# A helical minibinder against a Prevotellaceae mobilization protein

The starting design is an 86-residue minibinder that lays its second and third helices against the target, a mobilization protein from Prevotellaceae.

Target sequence: MMEARLQMEDLCRKIGFTVEQIGVLLTGKVLNFSGSLYSEEHRRKFNVENAEIKVFSDSTKPNQLFLYINRQPIIEWFKEQWNISKDRRTLNPKINKEEKI

Starting design: SRKRRILEEQLEELREILRQLERLEKNASGSGRNLARRAISVLRTVISDVTDFLDGDDDSDDDLDELINMLKQAIIIFRFIIIIVQ

Here is the predicted structure of the unmutated complex.
């Protein structure tokens, strides 16, 4: 029985936003952020410079909230973070497969 | 190792999420279908990459920790997507 607002708050907190940043986002304002979004229990960080972050509702579906980072939906933002993490950790299946052959 | 087992459990959870998104995409239309399709594409890439990692012998503790954290985030994000696509 979680409302869309509570679900978005929980998402933002788990991603790494502070309580104050979440408060700004849930008012519909743009958060301008430079720093780390990945700071909870991990030693690695996602460093972001000059990010524009916005939580947004579609007027036709008022119980749905969307998270945008640098004018990208959260899915595309995650894809970018995944690729950066993969490059750093050398988790590149193409390179590993070619070397083993 | 314990961390590899955690990663395997997360991978299985992601596979279940993928199956749910694939069902939702078939029944969705408009922006919901596009959202489901994009989520499926990213999730397939993540699952493939983690599967390849687990098939290897790399047990770097730092790499395992980073993967576990990234998959926690993926599970959170994609379960949220399931909710908003429905």
């Amino acid at each position: 029985m979680m409302e869309a607002r509570l679900q978005m708050e929980d998402l933002c907190r788990k991603i790494g936003f502070t309580v104050e940043q979440i408060g700004v986002l849930l008012t519909g304002k743009v958060l301008n952020f430079s720093g780390s979004l990945y700071s909870e229990e991990h030693r690695r960080k996602f460093n972001v410079e000059n990010a524009e972050i916005k939580v947004f509702s579609d007027s036709t579906k008022p119980n749905q909230l969307f998270l945008y980072i640098n004018r990208q939906p959260i899915i595309e933002w995650f894809k970018e973070q995944w690729n950066i993490s993969k490059d750093r950790r050398t988790l590149n299946p193409k390179i590993n497969k070619e070397e083993k052959i | 190792s314990r961390k590899r087992r955690i990663l395997e459990e997360q991978l299985e959870e992601l596979r279940e999420i993928l199956r749910q998104l694939e069902r939702l995409e078939k029944n969705a239309s408009g922006s919901g279908r596009n959202l489901a399709r994009r989520a499926i594409s990213v999730l397939r890439t993540v699952i493939s990459d983690v599967t390849d990692f687990l098939d290897g012998d790399d047990d770097s503790d730092d790499d395992l920790d980073e993967l576990i954290n990234m998959l926690k985030q993926a599970i959170i994000i994609f379960r949220f997507i399931i909710i908003i696509v429905q």

The binder's V42, V46, L67, M70, A74 and I77 cover a hydrophobic stretch of the target that includes I75, F78 and W82. Polar contacts lie alongside. All structures and binding outcomes here are computed, and none comes from an assay.

Each trial swaps binder residues in the template, the best design so far, and is judged against it. Only improvements are carried forward.

## Helix 3 near the target's S85 and R89

Trial 1 makes the swap E66→R, replacing a glutamate that hydrogen-bonds to the target's S85. It is predicted to be very harmful, and the binder finds no reliable placement. The target's nearby R44 and R89 probably repel another positive charge.

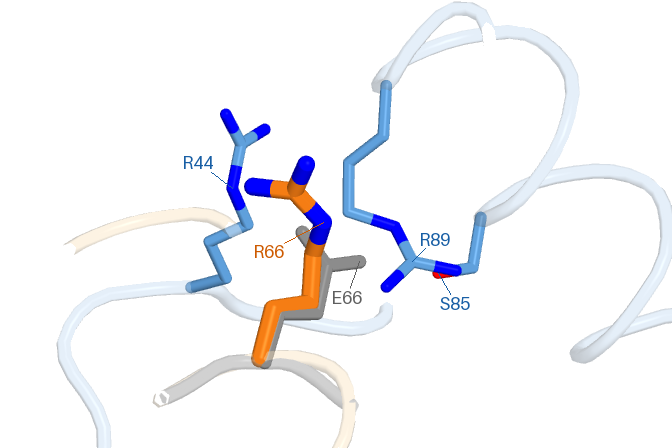
E66→R, laid onto the template's pose near the target's R44, S85 and R89, with the old side chain gray, the new one orange and target residues blue. Throughout, dashed lines are the polar contacts of just the one model drawn; some don't hold up in repeat predictions, and the text doesn't count them.

Trial 2 combines E66→W with L71→S, whose leucine rests on the target's W82. By the model, the variant is far less likely to bind, and its position is uncertain. Losing either the acid or the hydrophobic contact could be responsible.

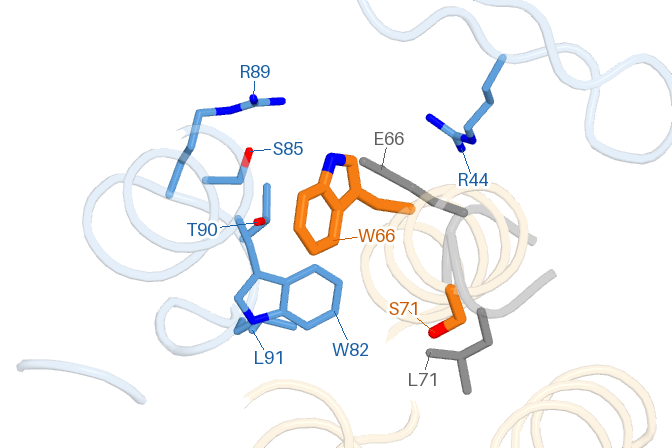
E66→W and L71→S with the target's R44, W82, S85 and R89.

Trial 3 pairs L67→F with Q86→E. The leucine lies against the target's W82, R89 and L91, while the glutamine has no lasting partner. The pair is predicted to be harmful. No dependable pose emerges; the ring may fit poorly, but its effect is not isolated.

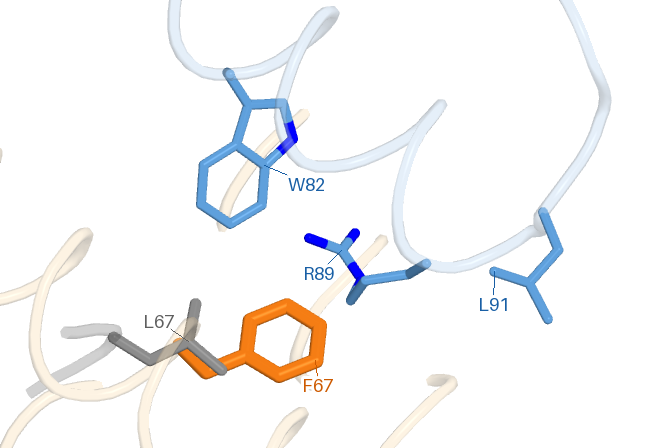
L67→F beside the target's W82, R89 and L91.

Trial 4 introduces D63→A and I83→P. The aspartate leans on the target's R89, and the isoleucine grazes its Q7. This design is more likely to bind, by the model, and becomes the template. Both new residues make only faint contact, but the binder's S31 gains a hydrogen bond to the target's K61, and its F78 meets the target's I75. A small adjustment in seating may explain the gain, which cannot be assigned to either swap.

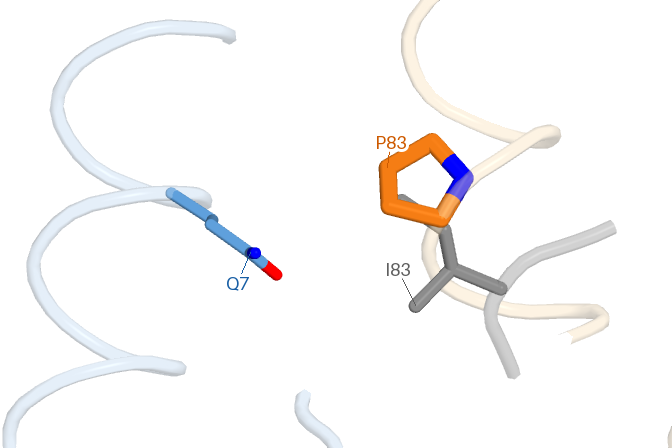
I83→P beside the target's Q7.

## Helix 2 and the borders of the interface

In trial 5, D49→E lengthens an acid that forms a salt bridge with the target's K86 and both hydrogen-bonds to and lies against its W82. The prediction is that this is harmful. Glutamate keeps both polar bonds but loses the close fit against W82, suggesting that length matters as well as charge.

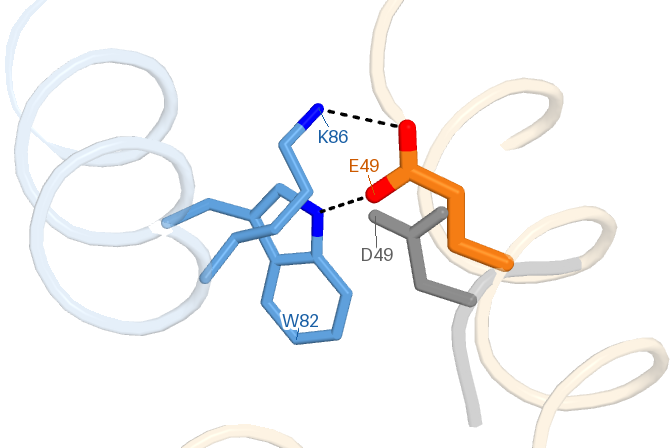
D49→E with the target's W82 and K86.

Trial 6, A39→L, enlarges a residue that just brushes the target's I75. The model makes binding much less likely and cannot place the binder with confidence. There may be too little room for leucine.

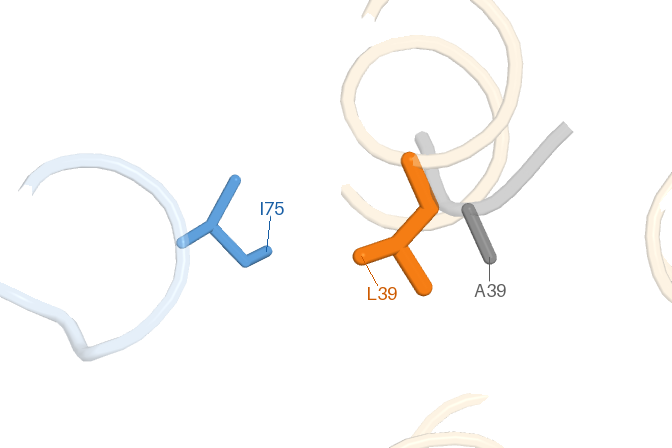
A39→L next to the target's I75.

Trial 7 makes K72→S on helix 3, where the lysine lightly touches the target's H42 and R43. The swap is predicted to be harmful. Serine keeps only a faint contact with H42, and the binder shifts. Such slight contacts do not readily explain the loss.

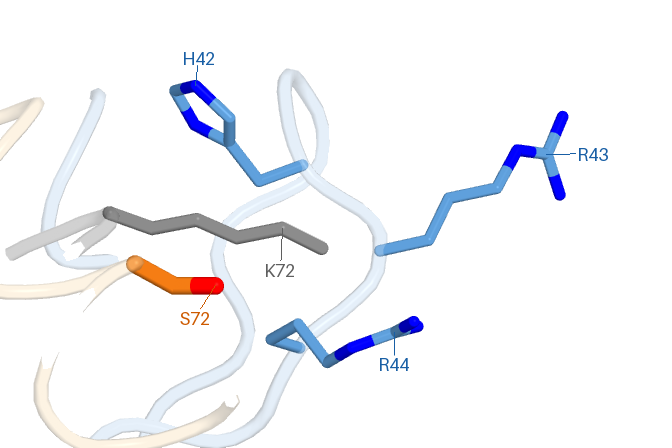
K72→S near the target's H42, R43 and R44.

Trial 8 joins A39→M, beside the target's I75, with V46→F, whose valine sits on its W82. Together they are predicted to be very harmful, leaving no trustworthy pose. Either larger side chain might hold helix 2 away from the target.

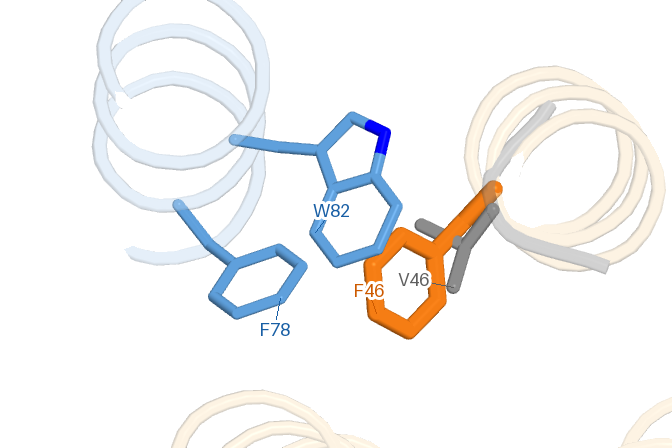
V46→F, laid onto the template's pose by the target's F78 and W82.

Trial 9 tests E66→Q. In the current template, the glutamate hydrogen-bonds to the target's S85 and forms salt bridges with its R88 and R89. By the model, the variant is less likely to bind. Glutamine hydrogen-bonds to S85 and R89 but cannot form salt bridges. Taken with the arginine result, this points to a preference for negative charge.

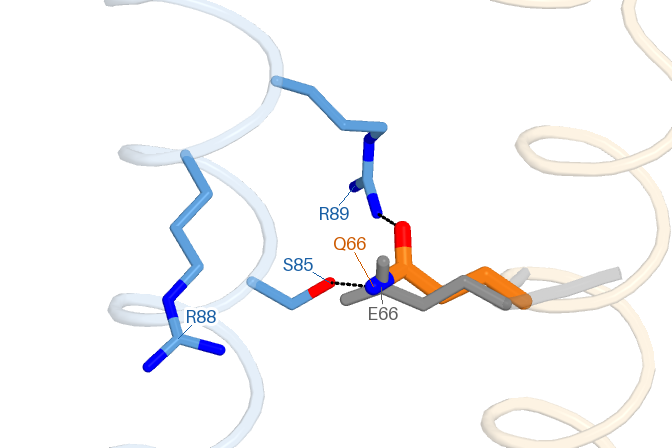
E66→Q among the target's S85, R88 and R89.

Trial 10, R38→A, removes an arginine that forms a salt bridge with the target's E76. This is predicted to be harmful. Alanine merely skims I75 and E76, so the missing charge pair is the likely cause.

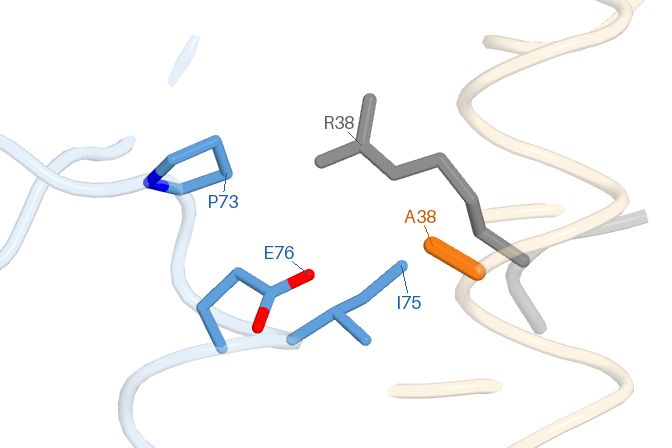
R38→A near the target's P73, I75 and E76.

Trial 11 combines G32→A, at a glycine with no steady target contact, and P83→I, at the proline grazing the target's Q7. Binding becomes far less likely, by the model. A32 brushes the target's Q64 and I83 reaches its L11, but the binder moves. The contacts gained in trial 4 disappear, as does one between the binder's I76 and the target's K14. Both swaps alter backbone preferences, so either could cause the move.

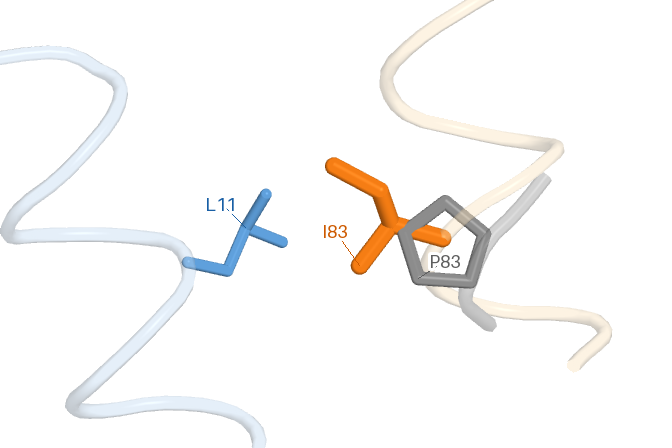
P83→I by the target's L11, with the old binder laid onto the new pose.

## Around the target's F78 and W82

In trial 12, I77→P replaces a residue nestled against the target's I74 and F78. The swap is predicted to be very harmful, and no clear pose remains. Proline lacks a backbone NH and probably distorts helix 3 at a central contact.

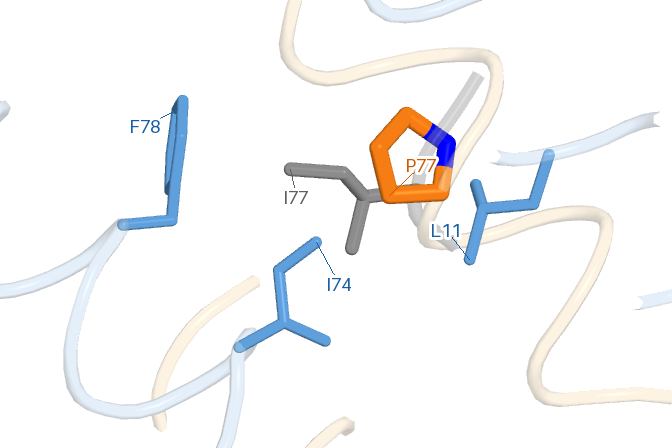
I77→P, laid onto the template's pose near the target's L11, I74 and F78.

Trial 13, D49→I, changes the aspartate bonded to the target's W82 and K86. The model finds this variant much less likely to bind and gives it no secure placement. Isoleucine can make neither polar bond, which may be why it fares worse than glutamate.

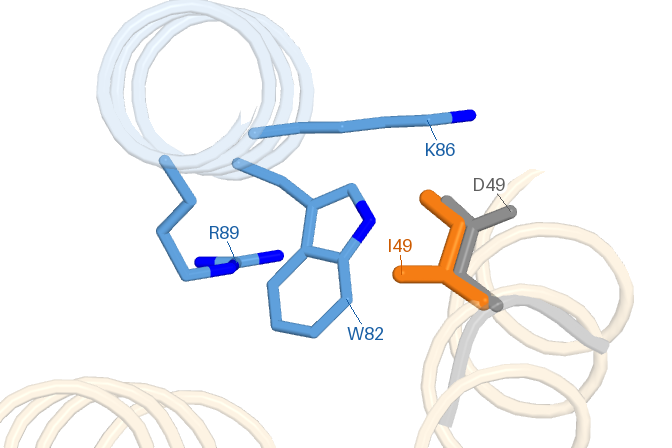
D49→I, laid onto the template's pose beside the target's W82, K86 and R89.

Trial 14 makes Q73→M, at a glutamine resting on the target's F78. It is predicted to be helpful, and the variant becomes the template. Methionine keeps that contact and also reaches the target's I15, Y38 and F46. A flexible, nonpolar chain appears to suit this largely aromatic pocket better than an amide does.

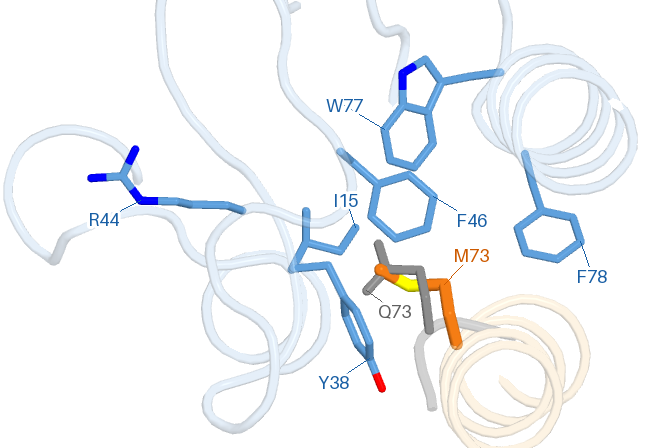
Q73→M among the target's I15, Y38, F46, W77 and F78.

Trial 15 shortens that pocket residue with M73→A and adds V85→F, at a position with no regular target contact. The combination is predicted to be very harmful. Alanine scarcely reaches the target's F78, F85 finds no partner, and the binder shifts, parting its I76 from the target's K14. An emptied pocket is a plausible cause, though F85 may contribute.

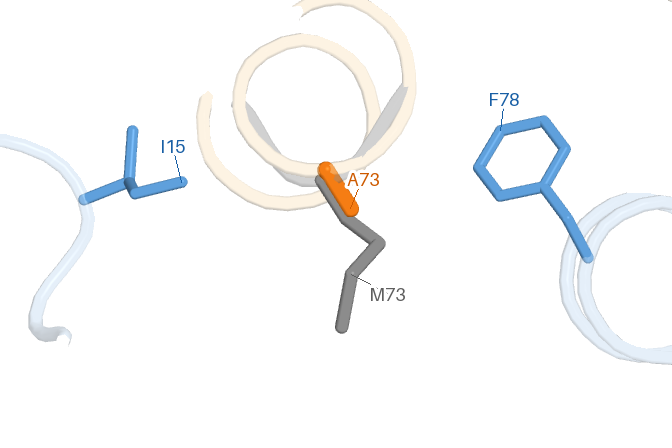
M73→A near the target's I15 and F78, with the old binder laid onto the new pose.

Trial 16 changes the same methionine alone, with M73→N. By the model, binding is far less likely. Of the earlier partners, asparagine retains only the target's F46, supporting the idea that the pocket needs both reach and nonpolar surface.

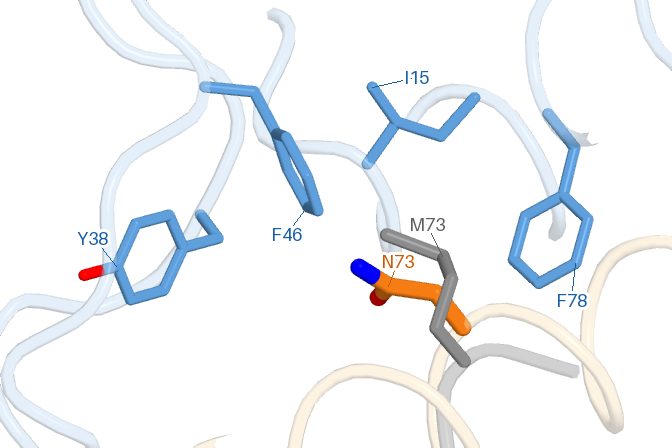
M73→N with the target's I15, Y38, F46 and F78.

## Along the target's N-terminal helix

Trial 17, F80→Y, adds a hydroxyl to a ring lying against the target's Q7, M8 and L11. The swap is predicted to be very helpful and enters the template. Tyrosine keeps those contacts and hydrogen-bonds to the backbone of the target's L65, probably anchoring this end of helix 3. Elsewhere, the binder's E66 trades its salt bridge with the target's R89 for one with R44, and its N69 bonds to the backbone of the target's R43.

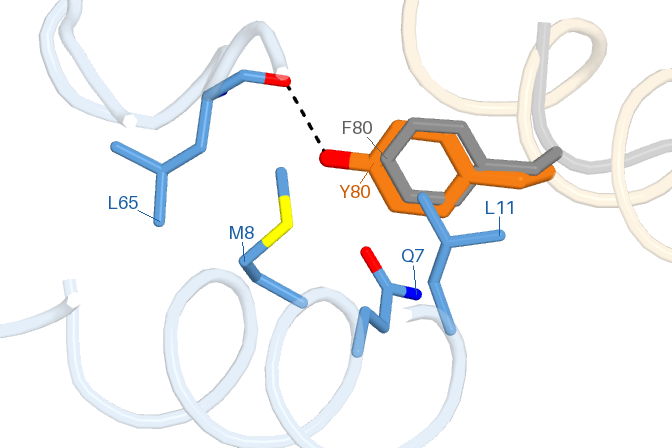
F80→Y with the target's Q7, M8, L11 and L65.

Trial 18 pairs A39→M, at the alanine brushing the target's I75, with I76→K, whose isoleucine rests on its K14 and H42. The variant is much less likely to bind, by the model. M39 now presses on I75, while K76 forms a salt bridge with the target's D10 and stays against K14 but leaves H42. The binder's L35 loses I75, and its N69 draws away from the target's R43 and R44. Crowding at position 39 would fit the earlier trials, but the lysine may share responsibility.

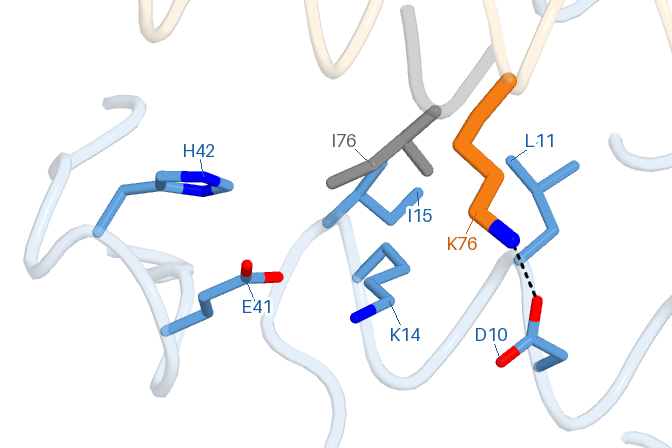
I76→K near the target's D10, K14 and H42.

## The assembled interface

The best design comes from trial 17 and carries D63→A, Q73→M, F80→Y and I83→P. By the model, it is far more likely to bind than the starting design, and its interface is predicted with confidence.

Final design: SRKRRILEEQLEELREILRQLERLEKNASGSGRNLARRAISVLRTVISDVTDFLDGDDDSDDALDELINMLKMAIIIFRYIIPIVQ

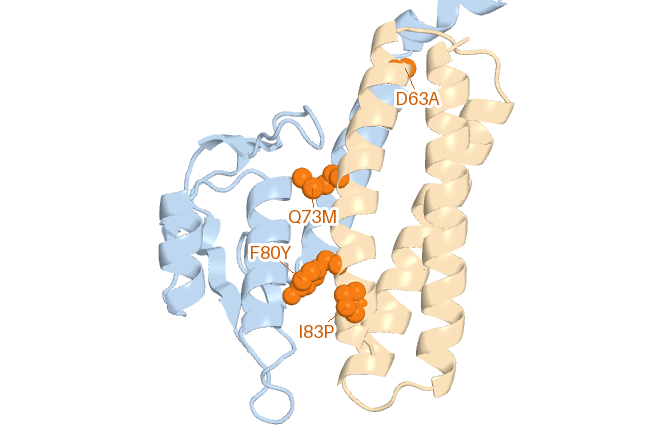
The whole final complex, with the target pale blue, the binder pale orange and the side chains that differ from the start as orange spheres.

The predictions favor a hydrophobic center over the target's I75, F78 and W82, supplied by binder residues including V42, V46, L67, M70, L71 and I77. Position 73 does best with a long nonpolar side chain reaching the target's I15 and F46. Position 80 favors tyrosine, which offers a ring to the target's M8 and L11 and a hydrogen bond to its L65 backbone.

Around that center, the predictions favor matched charges on the binder: a short acid at 49 for the target's W82 and K86, glutamate at 66 among its arginines, and arginine at 38 opposite its E76. They also support keeping K72, and A63 and P83 as a pair. They argue against bulk at 39, proline at 77, a short side chain at 73, and giving up the negative charge at 49 or 66.